Designing a minibinder against a Cryobacterium thioredoxin family protein

The target was a thioredoxin family protein from Cryobacterium, or possibly one domain of it: MDITLQYFDGCPNWKIAAERLALIAAACPGIVVTRRLVENLEDAETIGFRGSPSMLVDGTDLFPDPSASVGLACRIYKTPTGLAGAPTLEQLRDAITTA

The starting design was an 86-residue minibinder: GLEVRIYRGKKLEFEGGTPLMWINEDVELNAQLVEEDGRLILKFDVPRFDKKTKEAILEMAYSIARQLKISRPKVRVFLDDELIEQ

Here is the predicted structure of the unmutated complex.
């Protein structure tokens, strides 16, 4: 399973997602995480970037949200404890297991 | 609903919230998304509140509202705690 972490450098929330994905990959040898830096607005529009961080499995968003705008911005996730800049570790585990 | 609170040149403590950045061709915006007492608040501290900055803030706020399924009439905009727009 190949997971792509799409991120934009100005938004700090990707670091939390990257750390959580690293924990999951360390526990599951079949998971490979690759980072994809989104450098500018043109890059974001070309790839359909829906904000930092985004996580894709084989080009499919782990947390599909067609209402999220394509652009160079931070992404918002709903979690059990409220809104956040990244999914919880449990949300990531559940999404990856179901993927 | 979403409250958009804009402060001009005041030092704000952006603590306890989710930091959000938004970049377009004209501006780079930094905000905090905070939940207080069941209210969603998007806070900005900008050096100037000119037309381009206002347009970018509204663009960001409505994009966030759409992601959160909040309709436009439930988005309220305050400048230095005074309601200026819906």
């Amino acid at each position: 399973m190949d997971i792509t972490l799409q991120y934009f450098d100005g938004c700090p929330n990707w670091k939390i997602a990257a750390e959580r994905l690293a924990l999951i990959a360390a526990a599951c040898p079949g998971i490979v995480v690759t980072r994809r830096l989104v450098e500018n607005l043109e890059d974001a529009e070309t790839i359909g970037f829906r904000g930092s961080p985004s996580m894709l499995v084989d080009g499919t968003d782990l947390f599909p949200d067609p209402s999220a705008s394509v652009g160079l911005a931070c992404r918002i996730y709903k979690t059990p404890t409220g809104l956040a800049g990244a999914p919880t570790l449990e949300q990531l585990r559940d999404a990856i297991t179901t993927a | 609903g979403l409250e958009v609170r804009i402060y001009r040149g005041k030092k704000l403590e952006f603590e306890g919230g989710t930091p959000l950045m938004w970049i377009n061709e004209d501006v780079e915006l930094n905000a905090q998304l905070v939940e207080e007492d069941g209210r969603l608040i998007l806070k900005f501290d900008v050096p100037r509140f000119d037309k381009k900055t206002k347009e970018a803030i509204l663009e960001m706020a409505y994009s966030i509202a759409r992601q959160l399924k909040i309709s436009r009439p439930k988005v309220r905009v305050f400048l230095d705690d005074e309601l200026i727009e819906q």

The site consisted mostly of target loops, including F8 to C11, the stretch from D65 to K78, and G82 to G85, with P12 and N13 on a helix. The binder's second strand, T18 to I23, lay across it, making backbone hydrogen bonds to target N13, L72 and C74. Binder L33, L40 and L68 gathered around target L83, while the binder's first helix met target A68, S69 and I76. All structures and outcomes here were model predictions, and experiments might show something different.

Trial 1, W22H, was a predicted setback. Binder W22, on the second strand, had rested against target A73. The variant could not be placed reliably on the target, leaving the smaller ring's contacts unknown.

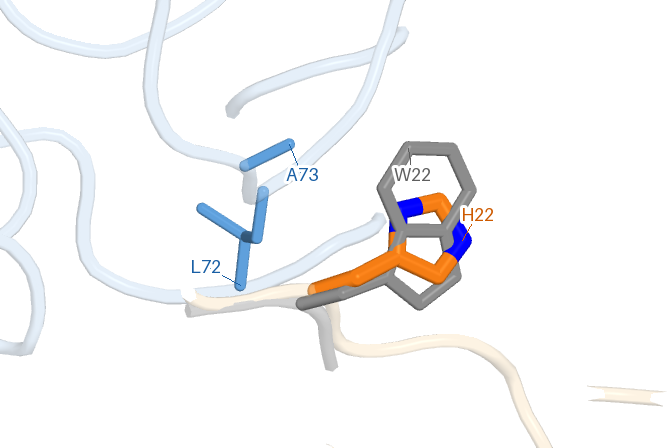
W22H near target L72 and A73, with the old side chain gray, the new one orange and target residues blue. Each close-up shows one of several predicted models, with close polar atoms joined by dashes; the text follows the consensus of the predictions, so the two can differ.

In trial 2, with L20W and I64V, the starting design remained the better predicted binder. Binder L20 had lain against target C74 and I76, and I64, from the helix, had also met I76. No dependable complex emerged, so a bulky tryptophan and a shorter valine were both possible culprits.

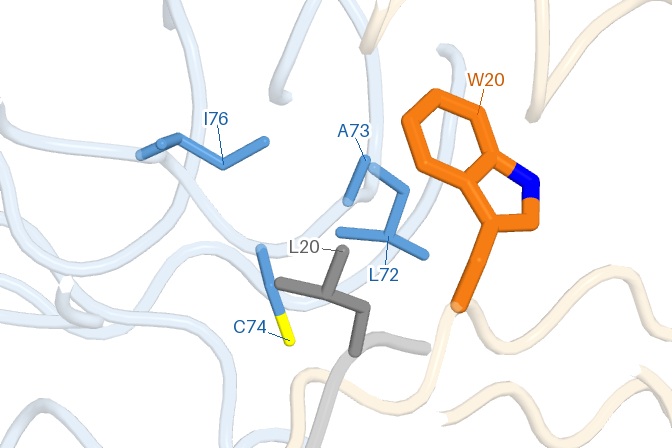
L20W laid onto the earlier design's pose, with target L72, A73, C74 and I76.

What P19A did in trial 3 was reduce predicted binding. Binder P19 had nestled against target P12 and hydrogen-bonded to N13 through its backbone. The variant's position was uncertain, but proline may have helped by holding this end of the strand in shape.

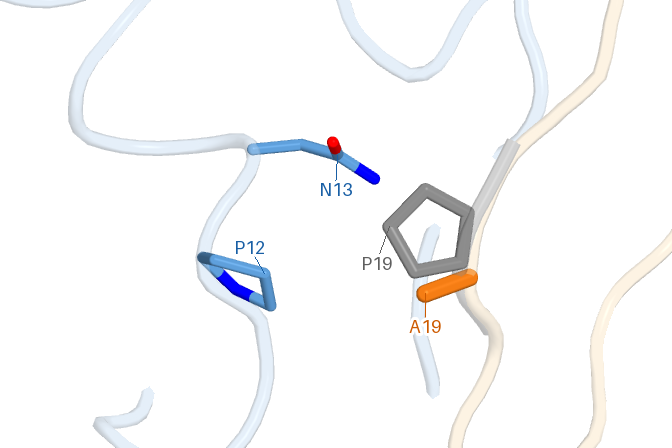
P19A beside target P12 and N13.

Trial 4, T18K, amounted to a setback in the predictions. Binder T18 had sat against target A84, and the variant found no reliable placement. A long, charged lysine may have suited that small nonpolar neighbor poorly.

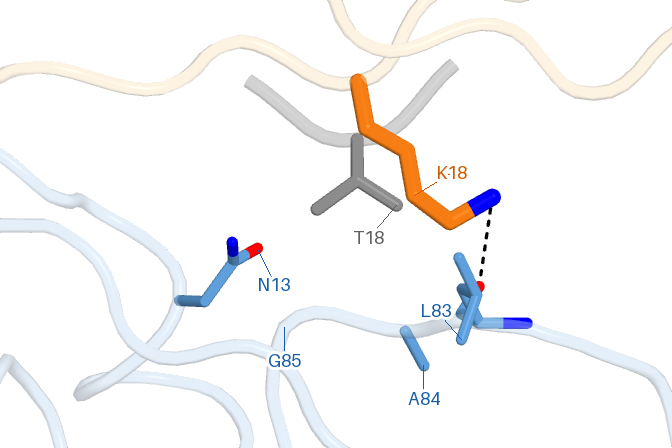
T18K with target N13, L83, A84 and G85.

Against S63F and L68Y in trial 5, the starting design was by far the better predicted binder. On the binder's helix, S63 had hydrogen-bonded to target S69, and L68 had touched target L83. Phenylalanine cannot make that bond and tyrosine adds bulk, but without a trustworthy complex neither could be singled out.

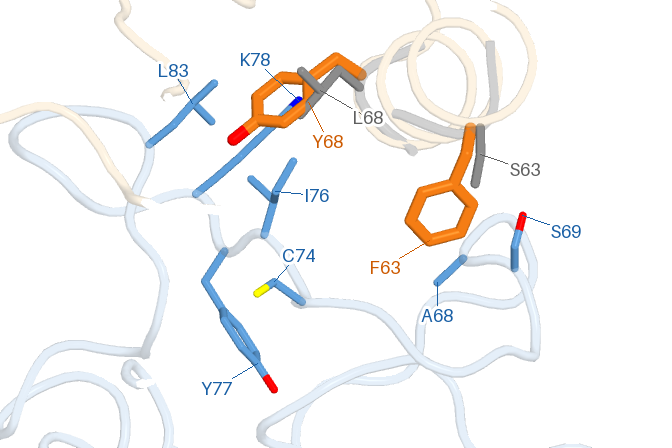
L68Y and S63F laid onto the earlier design's pose, with target A68, S69, C74, I76, Y77, K78 and L83.

Trial 6 combined T18I, M21N, I23M and E35Q, and sharply reduced predicted binding. Binder M21 and I23 had both leaned on target F8 while pairing their backbones with target C74 and L72, respectively. Binder T18 had met target A84, and E35 had only grazed G82 and L83. With much of the strand altered and no reliable placement, the cause stayed open.

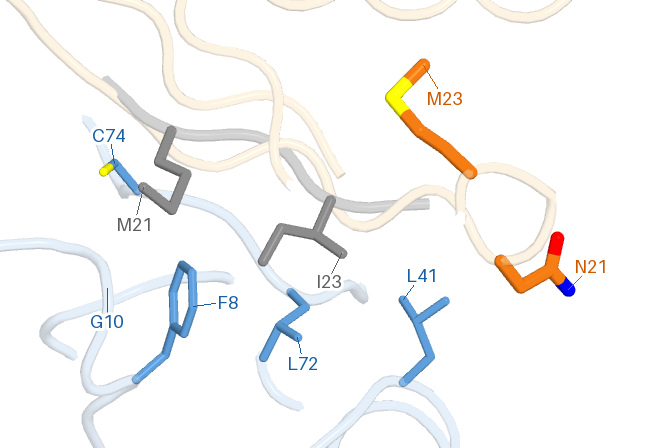
M21N and I23M laid onto the earlier design's pose, with target F8, G10, L41, L72 and C74.

Trial 7, with T18V, M21H, W22H and K74N, was a large predicted setback. The strand replacements changed the binder's partners for target A84, F8, G10 and A73, whereas binder K74 sat in a loop with no lasting contact. The complex was too uncertain to tell their effects apart.

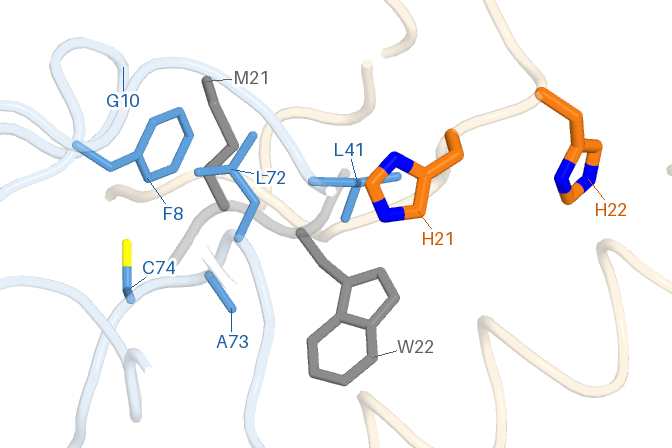
M21H and W22H laid onto the earlier design's pose, with target F8, G10, L41, L72, A73 and C74.

When trial 8 introduced M21L, L33K, E35S and L68H, the starting design stayed far ahead as a predicted binder. Besides changing the residue over target F8, this put charged or polar groups where binder L33 and L68 had met target L83. Losing that nonpolar cover was a plausible cause, although there was no dependable structure to check.

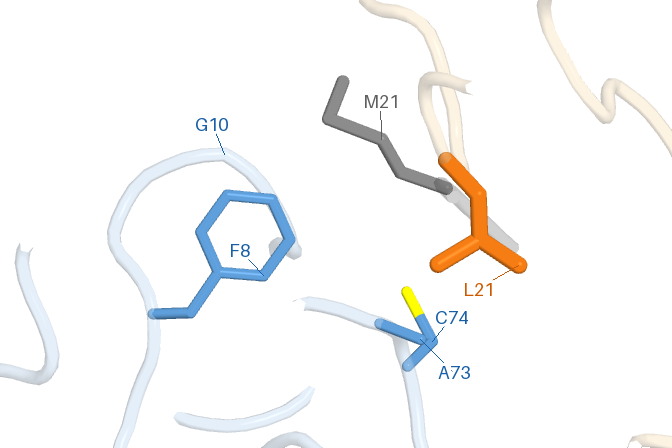
M21L laid onto the earlier design's pose, with target F8, G10, A73 and C74.

Together, T18R, M21R, L33I and K52E greatly weakened predicted binding in trial 9. Arginines replaced the binder residues facing target A84, F8 and G10, and L33I reshaped a partner of target L83. Binder K52 had made no lasting contact. Charge beside nonpolar surface may have been costly, but the variant could not be placed with confidence.

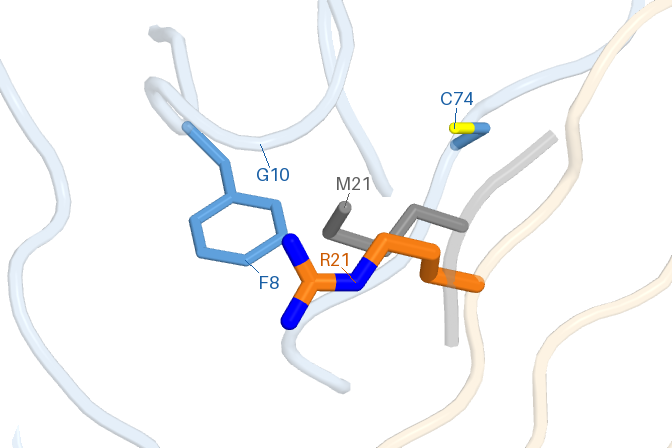
M21R with target F8, G10 and C74.

Trial 10, I23R with S63N, was a predicted improvement and became the best design so far. Binder R23 kept isoleucine's contacts with target F8 and L72, including the backbone bond to L72, and added a salt bridge to target D9. Arginine can lay its hydrocarbon stem on nonpolar neighbors while its charged tip reaches an acid. Binder N63 only brushed target S69, where serine had made a hydrogen bond. The salt bridge was therefore the likelier benefit, though neither replacement was tested alone.

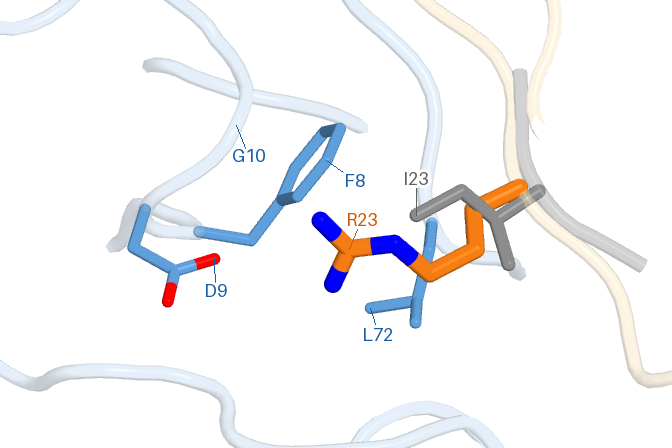
I23R with target F8, D9, G10 and L72.

With W22H added in trial 11, the best design so far was outperformed in predicted binding, and the replacement was kept. Binder H22 only skimmed target L72 and A73, but elsewhere binder Q67 gained a hydrogen bond to the backbone of target I76, and binder K69 gained one to target S67. The smaller ring may have let the binder settle differently. Since the same replacement had hurt in trial 1, its value apparently depended on R23, N63 or both.

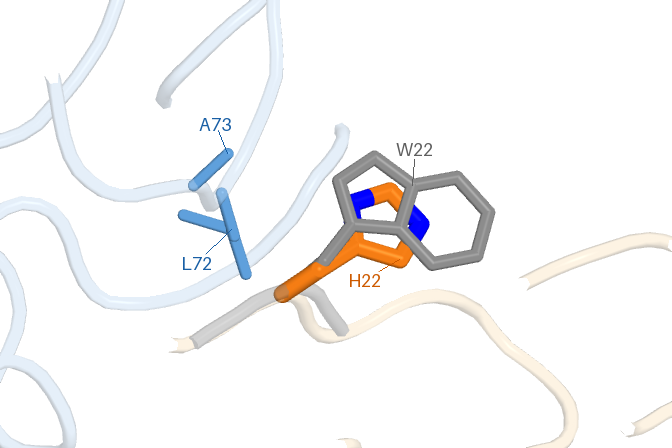
W22H beside target L72 and A73.

In trial 12, Q67L and L68W lowered predicted binding. Binder L67 touched target I76 but could not keep glutamine's bond to its backbone, and W68 spread across target K78, G82 and L83. Binder R66 gained a salt bridge to target D65, yet T18 lost its hold on target L83 and A84, and N63 lost a bond to the backbone of target S69. The added bulk may have displaced contacts worth more than it supplied.

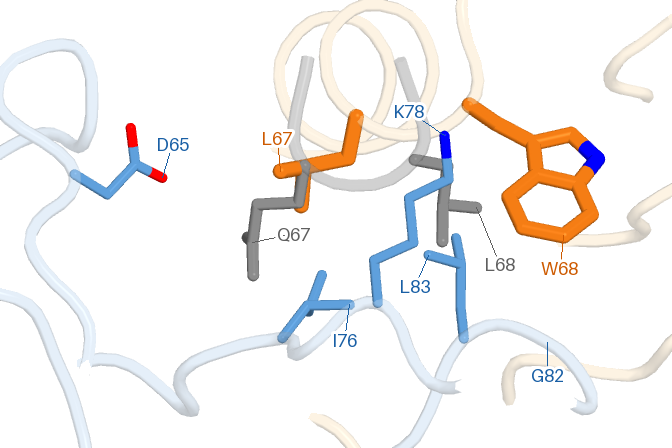
Q67L and L68W, with the old binder laid onto the new pose, near target D65, I76, K78, G82 and L83.

The prediction for trial 13, L33N with R66L, was a large setback. Binder L33 had been in only light contact with target I76 and L83, but R66, on the helix, had hydrogen-bonded to target S67 and S69. No reliable complex was found. Leucine's inability to make side-chain hydrogen bonds may have contributed, as may the polar asparagine on the third strand.

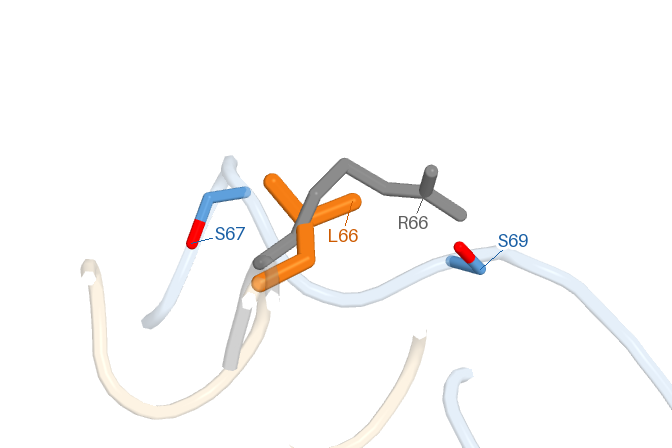
R66L with target S67 and S69.

Compared with L20T in trial 14, the best design so far was much the better predicted binder. Threonine hardly reached target C74 and I76, which leucine had covered, and binder R66 and K69 each lost a contact with target S67. This single replacement suggested that position 20 needed leucine's nonpolar reach, while trial 2 hinted that more bulk was no remedy.

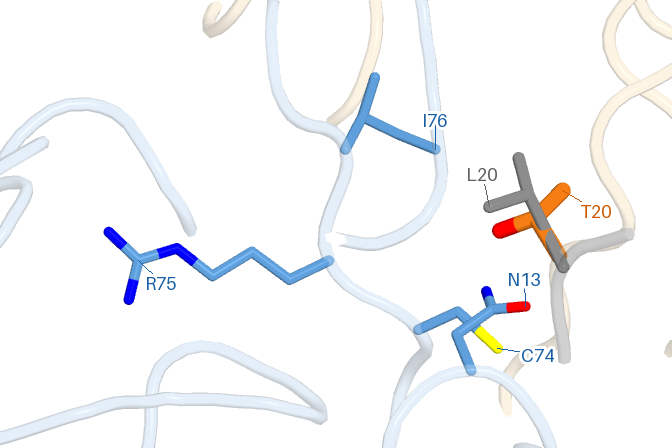
L20T with target N13, C74, R75 and I76.

The effect of P19T and R66L in trial 15 was to reduce predicted binding. Binder T19 preserved proline's contacts with target P12 and N13, whereas L66 lost the bonds to target S67 and S69. Binder F14 and E15 picked up contacts at target L83, but T18 lost its bond there and Q67 left target A68. The contacts pointed toward R66L without isolating it.

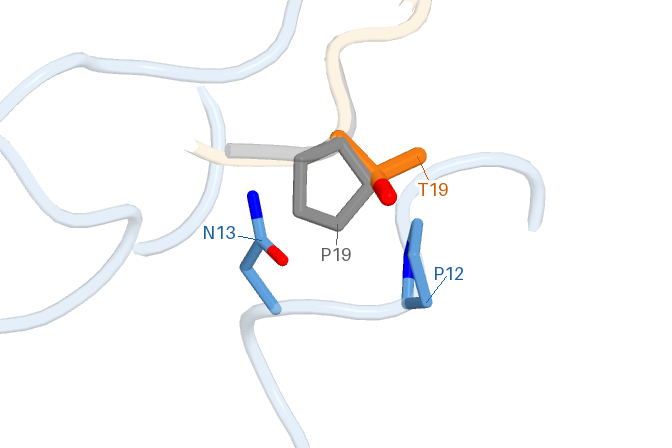
P19T beside target P12 and N13.

Trial 16, T18M with M21Y, came out as a large predicted setback. Binder M18 touched target L83 and A84 but lacked threonine's bond to the L83 backbone, and Y21 retained methionine's contacts. Despite gains at target L83 and E39, binder P19 came away from target P12 and N13. The larger side chains on either side may have pushed it out of place.

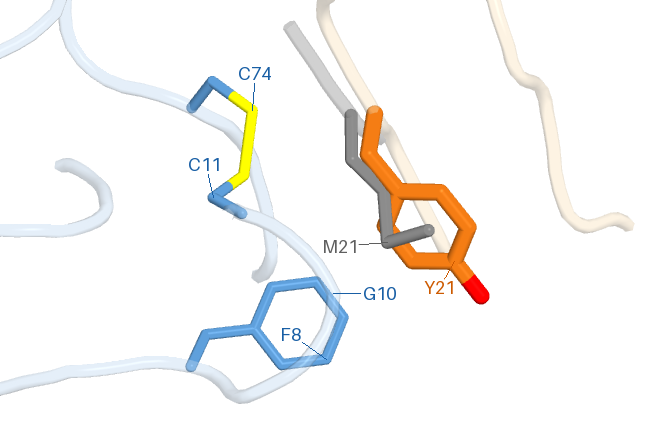
M21Y with target F8, G10, C11 and C74.

After L68S and K69Q in trial 17, the best design so far kept a wide lead in predicted binding. Binder S68 scarcely reached target L83, and Q69, in the following loop, lost lysine's salt bridge to target D65 and hydrogen bond to S67. Binder T18 and N63 also lost contacts. Removing nonpolar cover and a complementary charge together probably loosened this side of the interface.

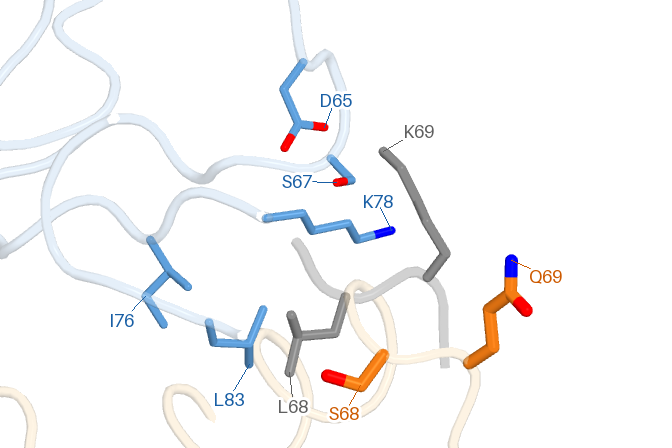
L68S and K69Q with target D65, S67, I76, K78 and L83.

In trial 18, L12E, T18V, M21H and L40I boosted predicted binding and were all kept. Binder V18 stayed against target A84 but gave up the bond to the L83 backbone, which binder E35 now engaged. Binder I40, on the fourth strand, pressed against target L83 where leucine had only grazed it. Binder H21 retained the contacts with target F8, G10 and C74, and position 12 still made no lasting contact. A closer fit around L83 may have explained the gain, but no replacement could take sole credit. T18V and M21H had also featured in the trial 7 setback, so context again seemed to matter.

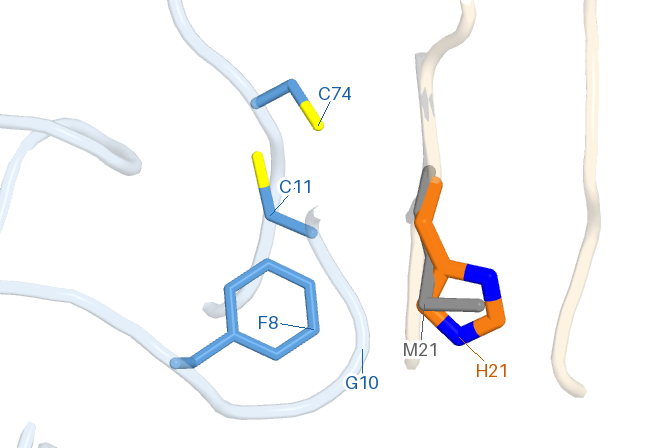
M21H with target F8, G10, C11 and C74.

That design was the best overall, with a confidently modelled interface and far better predicted binding than the start. It carried L12E, T18V, M21H, W22H, I23R, L40I and S63N: GLEVRIYRGKKEEFEGGVPLHHRNEDVELNAQLVEEDGRIILKFDVPRFDKKTKEAILEMAYNIARQLKISRPKVRVFLDDELIEQ

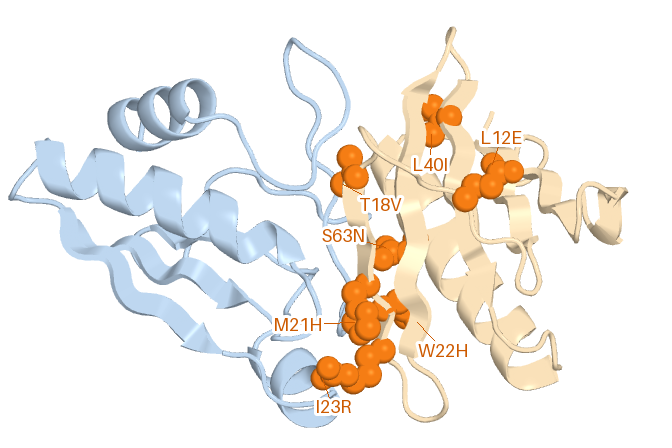
The whole final complex, with the target pale blue, the binder pale orange and side chains that differ from the start as orange spheres.

For this target, the predictions favored a binder strand whose backbone paired with target L72 and C74. Along it, they favored a compact residue at 18 against target A84, proline at 19 against P12, leucine at 20 over C74 and I76, histidine or methionine at 21 over F8 and G10, and arginine at 23 reaching D9. Histidine at 22 helped once R23 and N63 were present. Around target L83, they favored medium-sized nonpolar side chains at binder 33, 40 and 68, with E35 bonding to its backbone. Binder N63, R66 and Q67 supplied hydrogen bonds to target S67, S69 and I76, and lysine at 69 suited the nearby acidic D65.

The predictions disfavored long side chains at binder 18, a shorter residue at 20, aromatic or small polar residues at 68, and leucine in place of R66 or Q67. Apart from T18K and L20T, those warnings rested on combined replacements and were less certain.